# Editing an antibody against an acyl carrier protein

The starting design is an antibody Fv whose loops sit against a largely helical face of an acyl carrier protein from Micromonosporaceae.

Target: MPQETSAARLRALAAEVFEVQPEEVTDRASFYEDLGVDSLQKVELVVRIERQLGVKLTDDEAAGMRDIGDAFAVLRSRGLSVGP

Starting design: VH: QVQLVESGGGVVRPGRSLRLSCAASGFTFSKYEMNWVRQAPGKGLEWVAYISHNSLFIYYRDSVKGRFTISRDDSKNTLYLQMNSLRTEDTAVYYCAREFPIPIFGSRMAYVMDVWGLGTTVTVSS VL: DIVMTQSPLSLSVTPGEPASISCRSSQSLLRILNLNYLDWYLQKPGHSPQLLIYLASNRASGVPDRFSGSGSGTEYTLKISRVEAEDVGVYYCMQSLLIPLTFGQGTKLEIK

The predicted pose of the binder on its target:
Amino acid sequence: MPQETSAARLRALAAEVFEVQPEEVTDRASFYEDLGVDSLQKVELVVRIERQLGVKLTDDEAAGMRDIGDAFAVLRSRGLSVGP
Amino acid sequence: QVQLVESGGGVVRPGRSLRLSCAASGFTFSKYEMNWVRQAPGKGLEWVAYISHNSLFIYYRDSVKGRFTISRDDSKNTLYLQMNSLRTEDTAVYYCAREFPIPIFGSRMAYVMDVWGLGTTVTVSS
Amino acid sequence: DIVMTQSPLSLSVTPGEPASISCRSSQSLLRILNLNYLDWYLQKPGHSPQLLIYLASNRASGVPDRFSGSGSGTEYTLKISRVEAEDVGVYYCMQSLLIPLTFGQGTKLEIK
């Protein structure tokens, strides 16, 4: 069975890791350029997503994830349910 | 003296419900992810459920999904496992365990179950 | 689900002699920053499990230095350089990489 999550929960996770408000994590807010994220913070987000959802992202998927919208797209492409 | 103490175990017939509690002391409970792990008589350890510190992420092993509910009340420093529609294969000692984040370069990259409770026994039989 | 396989399942050791327990995973546990997401637990008779080794090779607080862990990828080993009577119990490896978290079958260590 695919793991389930929601866009709201993933934004909250990203906001916690990046130390920003959830409202700042819009679908197209760039991690590096708009949110001031460093590479270790992005790695931490990838690790937490992988563990909690039971999925390994490829190196290309992780490297190409530049905003939370990319994260939703990758997860949905893997058949995971990402609700509102 | 970090401590976890489970309670609420008992003997019940299949199809019935039980609610397990895990009382935490000696640490700031609201900061930690928590797990339930069980051990059937004479068998090994089996992970059951996880809840994040803010309750936003909750996961179950497939065999209990839809029947068990993990929850927490941070004001009472207590973790819960509501077990509905119990089956004989749910017979086990149930442990709660605290997850401790391991800092790697200051980031939370890994987690360990560093503190375990004493266990509470659930027996489901006809 | 990642399957964890331990060998041997039972081990009888003379006090003072070394012991070695193997653990294999069905998928690599090596991930970001070359971390190996493999932990070892000891369950002494009549007690709850206790953390022994984390991330393949790091001793938990209070664990004697006669315990050591090694390995990478899909193969891991726990070694006890000189077994003592207090080391009796069941040793479990566990992968912490992906939920569901999964344990090996356990290795029962006994004193000869």

Every structure and binding verdict here comes from computation rather than experiment. Numbering is sequential along each chain, and binder residues are marked heavy or light; the rest are the target's.

Target Arg51 is the hub: heavy Glu99 forms a salt bridge with it, while heavy Tyr111 and light Ile99 rest against it. To one side, the second heavy loop meets target Arg9, Glu16 and Gln52. Elsewhere, the third heavy loop covers target Leu40, Val43 and Glu44, and light Arg31 pairs with target Glu50 and Asp59. Each mutant is compared with the parent, the best design so far.

## 1. Heavy S107I + Y111D

Problem: How does heavy S107I + Y111D stack up against the parent on predicted binding?

Solution: Roughly level, so the parent stays. Heavy Ile107 keeps the serine's contact with target Glu44 and adds Leu40. Heavy Asp111 trades aromatic packing on target Arg51 for a salt bridge. The edits may each be neutral, or they may cancel.

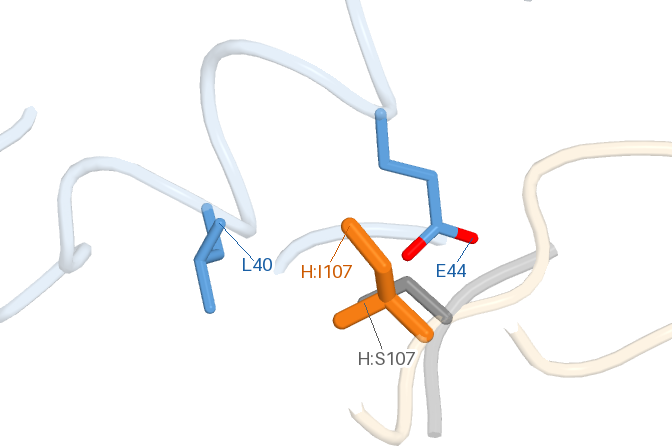
Heavy S107I beside target Leu40 and Glu44, with the old side chain gray, the new one orange and target residues blue. Here and below, any dashes link polar atoms that lie close in one sampled model; a bond that most other predictions lack is treated as absent in the text.

## 2. Heavy Y111R + light L97I + I99T

Problem: Does heavy Y111R + light L97I + I99T enhance predicted affinity?

Solution: No, it is greatly diminished. The original residues lie against target Arg51 and Lys56, but the mutant cannot be placed reliably, so its contacts are unknown. Repulsion between heavy Arg111 and target Arg51 is one possible cause.

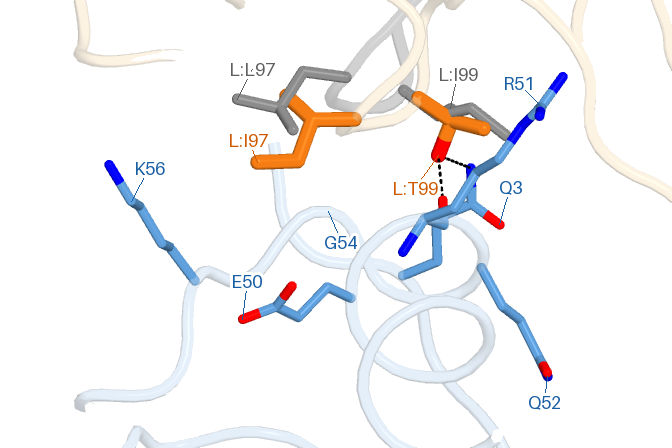
Light I99T and L97I near target Arg51, Gln52 and Lys56.

## 3. Heavy M109L + light I99N

Problem: Going by the predictions, would we regret ordering heavy M109L + light I99N?

Solution: No, modelled binding improves, and this becomes the parent. Heavy Leu109 keeps target Val43 and Glu44 but releases Leu40. Light Asn99 hydrogen-bonds to the backbone of target Arg51 through its side chain, where isoleucine used its main chain. Light Leu101 also gains contact with that arginine as heavy Tyr111 loses it. An amide may suit this polar spot, though neither edit is tested alone.

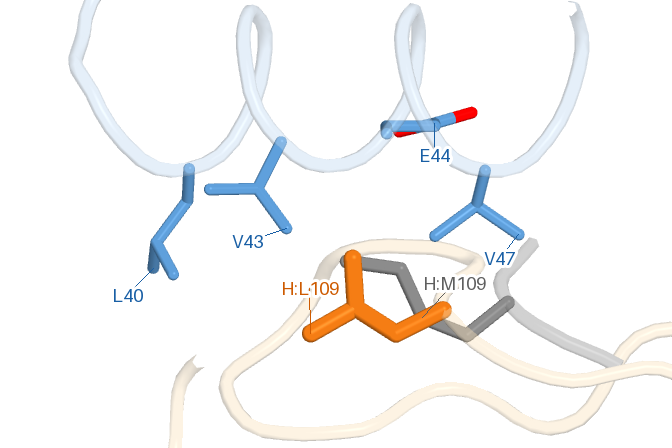
Heavy M109L with target Leu40, Val43, Glu44 and Val47.

## 4. Light S96N + L98I + P100R

Problem: Plainly, does light S96N + L98I + P100R help or harm predicted binding?

Solution: It helps, and all three edits carry forward. Light Ser96 only grazes target Arg51, whereas asparagine hydrogen-bonds to it through both backbone and side chain. Light position 98 shifts from target Glu50, Val55 and Lys56 to Gly54, and light 100 has no lasting contact before or after. The fuller grip on target Arg51 is a plausible, unproven explanation.

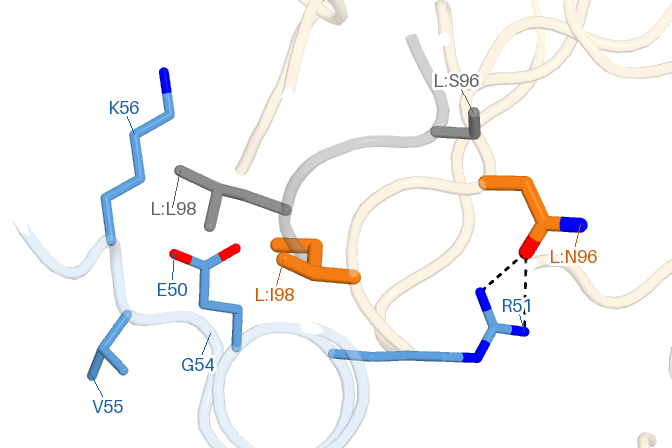
Light L98I and S96N with target Glu50, Arg51, Gly54 and Lys56.

## 5. Light Y37R + L97F

Problem: Where does light Y37R + L97F stand against the parent on modelled binding?

Solution: About even, and it is not kept. Both old residues merely brush the target. Light Arg37 now leans on target Val47, and light Phe97 on target Glu50 and Lys56. Added contact need not bring an advantage.

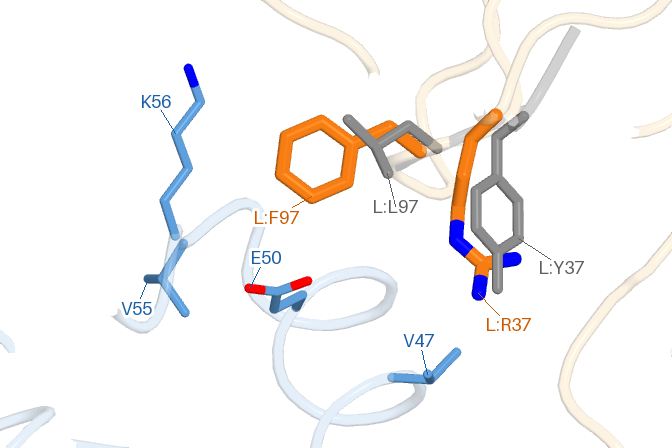
Light L97F and Y37R with target Val47, Glu50 and Lys56.

## 6. Heavy H53Y + R108K

Problem: Is heavy H53Y + R108K expected to show enhanced affinity?

Solution: No, it is predicted to fall. Heavy Tyr53 keeps histidine's hydrogen bond and packing with target Glu16, and heavy position 108 stays marginal. Heavy Tyr111 loses a hydrogen bond to target Arg48, which may matter, but the edited residues' own contacts explain little.

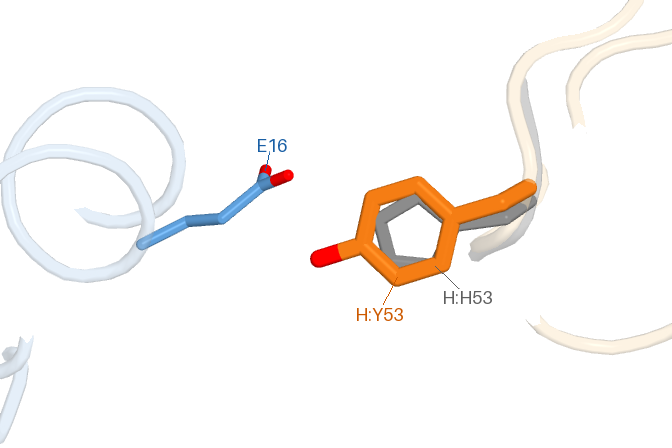
Heavy H53Y beside target Glu16.

## 7. Heavy F57Y + light R100H

Problem: Is heavy F57Y + light R100H an order we would regret?

Solution: Probably; predicted binding gets far worse. Heavy Tyr57 keeps target Gln52 but loses Arg9, while light position 100 still makes no steady contact. Light Asn99 also loses its side-chain hydrogen bonds to target Arg51 and Gln52, so changing its neighbor may unsettle that loop.

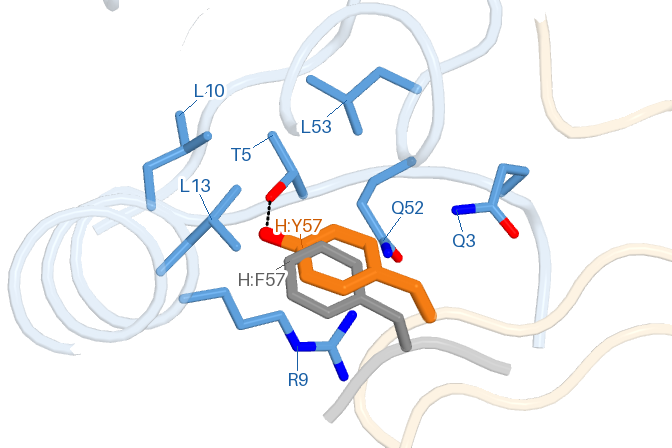
Heavy F57Y among target Arg9, Leu13, Gln52 and Leu53.

## 8. Light S28G + I32H

Problem: Does light S28G + I32H help or harm computed binding?

Solution: Neither, really, and the parent stands. Light His32 leaves target Val43 for Val46, Val47 and Glu50, hydrogen-bonding to the last. Light Gly28 skims target Lys56, where serine had no firm contact. The cost of burying a polar ring may offset the new bond.

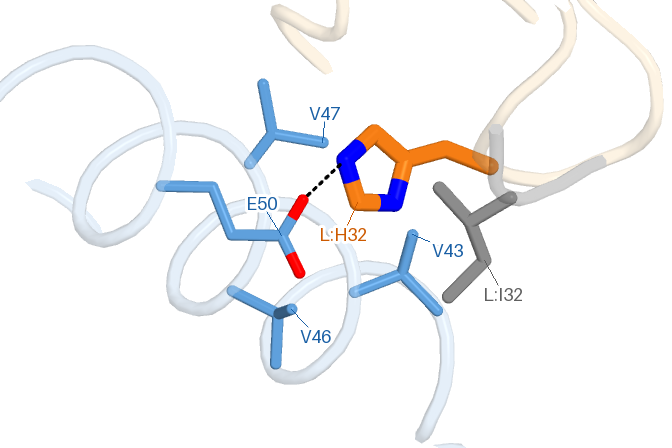
Light I32H with target Val43, Val46, Val47 and Glu50.

## 9. Heavy R108T + light I98T + N99F

Problem: How does heavy R108T + light I98T + N99F compare with the parent on predicted binding?

Solution: Far behind it. Light Phe99 retains the backbone bond to target Arg51, but its ring cannot replace asparagine's hydrogen bonds to Arg51 and Gln52. Light Thr98 gives up target Gly54. These losses seem to outweigh a new bond from the heavy Thr108 backbone to target Glu44.

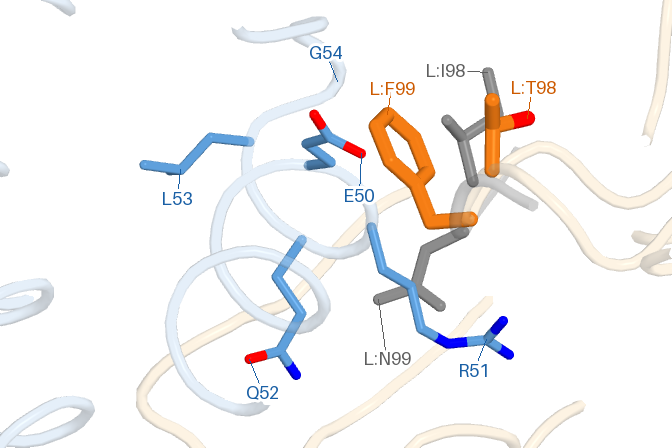
Light N99F and I98T with target Arg51, Gln52 and Gly54.

## 10. Heavy L56W + Y59I + light Y37I

Problem: Does heavy L56W + Y59I + light Y37I raise modelled affinity?

Solution: No, it lowers it. Heavy Trp56 holds target Arg9 and adds Ala12, while light Ile37 loses a faint touch on target Val47. Heavy Ile59 gains target Leu53 but cannot donate tyrosine's hydrogen bond to the Gln52 backbone. Heavy His53 also releases target Glu16. The gains, including a salt bridge from heavy Glu33 to target Arg51, apparently fail to compensate.

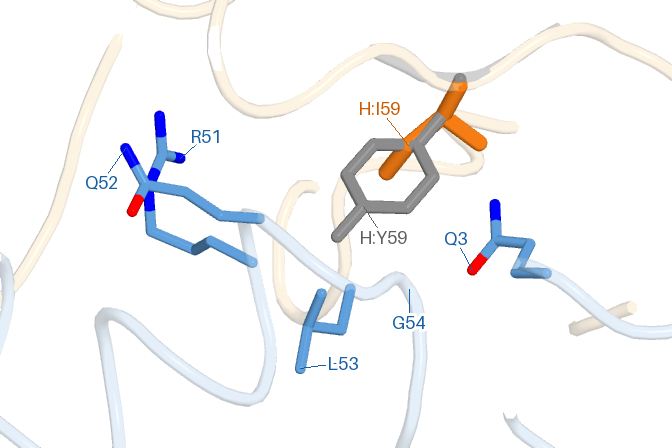
Heavy Y59I near target Gln52 and Leu53, with the old binder laid onto the new pose.

## 11. Light R31G + R100P

Problem: Would we be sorry to have ordered light R31G + R100P?

Solution: Probably; binding is predicted to worsen. Glycine removes light Arg31's salt bridge to target Glu50 and its packing on Lys56, a likely cost. Light position 100 remains without a stable contact, though restoring proline could alter the loop's shape.

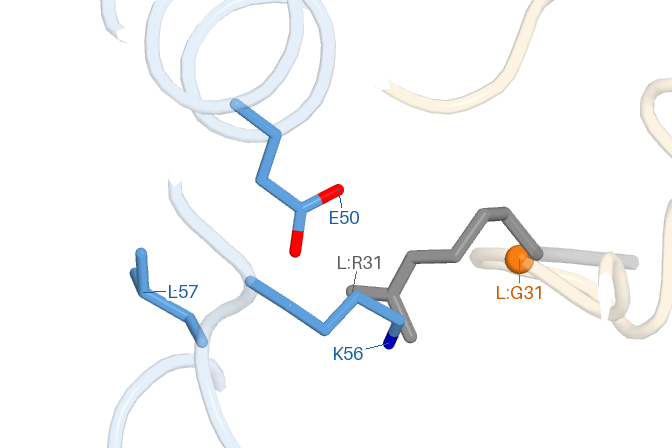
Light R31G with target Glu50, Lys56 and Leu57.

## 12. Heavy Y111R + light L33P

Problem: Put simply, does heavy Y111R + light L33P help or harm predicted binding?

Solution: It harms it greatly. Heavy Tyr111 lies against target Arg48 and Arg51 and hydrogen-bonds to Arg48. Arginine instead brings a positive charge close to target Arg48, suggesting repulsion. Light Pro33 also loosens leucine's hold on target Val43, so the blame may be shared.

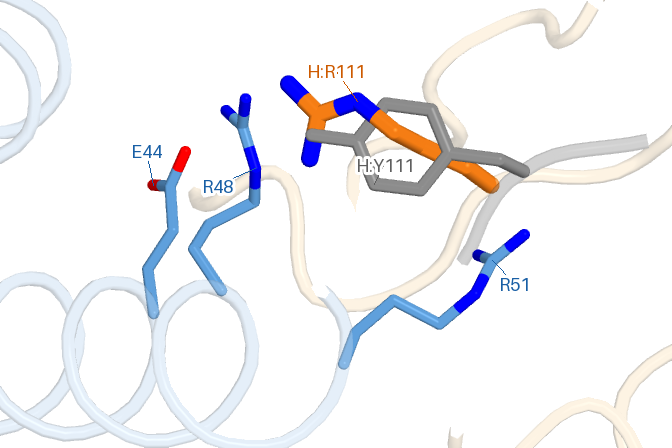
Heavy Y111R with target Glu44, Arg48 and Arg51.

## 13. Heavy Y59K + S107R

Problem: How does heavy Y59K + S107R stack up against the parent on computed binding?

Solution: Ahead of it, making this the new parent. Heavy Ser107 only rests on target Leu40. Arginine keeps that contact, forms salt bridges with target Glu19 and Glu44, hydrogen-bonds to the Val17 backbone and lies along Gln41. Heavy Lys59 preserves tyrosine's contacts with target Gln52. Reaching the acidic patch probably explains the gain, although the edits are not separated.

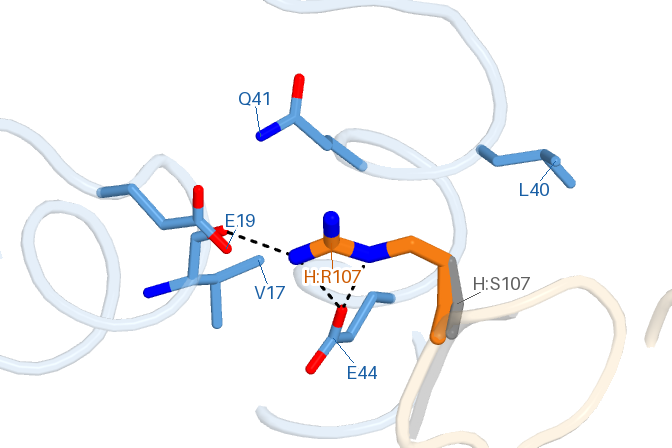
Heavy S107R with target Val17, Glu19, Leu40, Gln41 and Glu44.

## 14. Heavy Y50V + light L97K

Problem: Does heavy Y50V + light L97K show enhanced predicted affinity?

Solution: No, diminished. Heavy Val50 lacks the reach and hydroxyl that let tyrosine hydrogen-bond to target Gln52. Light Lys97 replaces a barely engaged leucine with a positive charge near target Lys56. Either change could account for the drop.

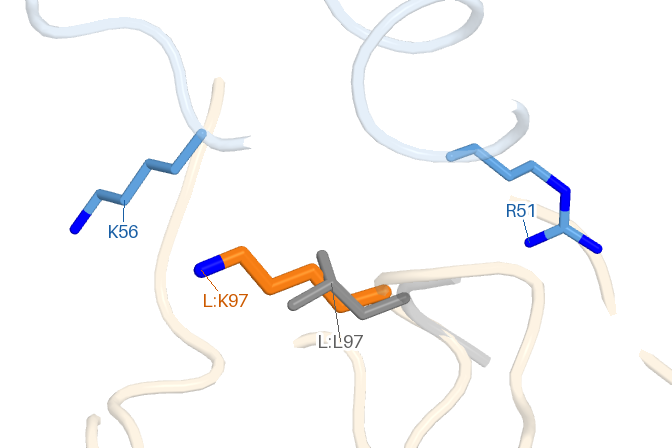
Light L97K near target Arg51 and Lys56.

## 15. Heavy E99Y + R107T + Y111T

Problem: Would ordering heavy E99Y + R107T + Y111T be cause for regret?

Solution: Probably; modelled binding gets worse. Heavy Tyr99 forfeits the salt bridge to target Arg51. Heavy Thr107 still touches target Leu40 and Glu44 but has no charge to offer the acidic patch. Heavy Thr111 hydrogen-bonds to target Arg51 but abandons Arg48. Lost charge pairing is a reasonable suspect.

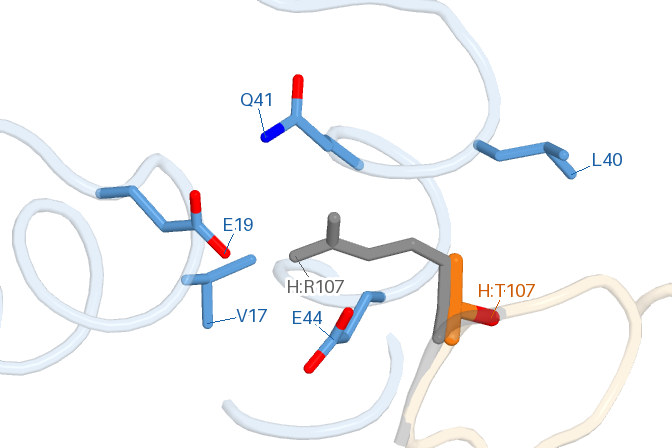
Heavy R107T with target Glu19, Leu40 and Glu44.

## What this target wants

The best design is mutant 13, predicted to bind far better than the start, with a confidently modelled interface. It carries heavy Y59K + S107R + M109L and light S96N + L98I + I99N + P100R.

Final design: VH: QVQLVESGGGVVRPGRSLRLSCAASGFTFSKYEMNWVRQAPGKGLEWVAYISHNSLFIKYRDSVKGRFTISRDDSKNTLYLQMNSLRTEDTAVYYCAREFPIPIFGRRLAYVMDVWGLGTTVTVSS VL: DIVMTQSPLSLSVTPGEPASISCRSSQSLLRILNLNYLDWYLQKPGHSPQLLIYLASNRASGVPDRFSGSGSGTEYTLKISRVEAEDVGVYYCMQNLINRLTFGQGTKLEIK

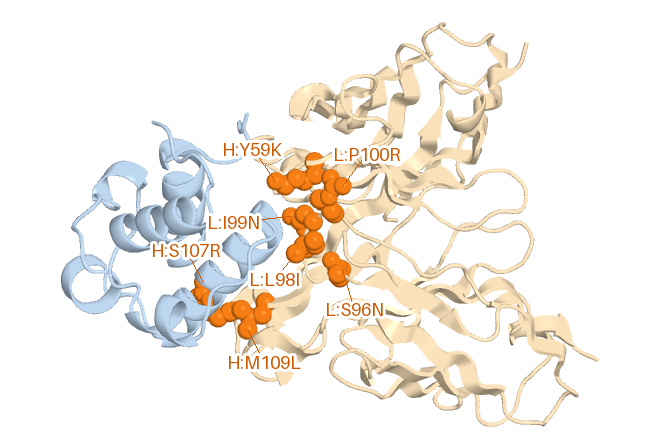
The whole final complex, with the target pale blue, the binder pale orange and side chains that differ from the start as orange spheres.

Because the edits come in groups, preferences at single positions are inferences. The predictions favor a polar network around target Arg51 and Gln52: an acid at heavy 99, asparagines at light 96 and 99, and hydrogen-bonding side chains at heavy 50 and 59. They also favor arginine where the target is acidic, at heavy 107 for Glu19 and Glu44 and at light 31 for Glu50. Nonpolar side chains complete the interface, with heavy Leu109 and light Ile32 on target Val43, and heavy Leu56 and Phe57 along target Arg9.

Tyrosine suits heavy 111, and aspartate appears tolerated in the starting design. The predictions argue against positive charge there, beside target Arg48 and Arg51, or at light 97, beside target Lys56. They also discourage trading hydrogen bonds for hydrophobic bulk at light 99 or heavy 59. Finally, treat light Arg100 with care: it has no steady target contact, yet both mutants that replace it fall behind.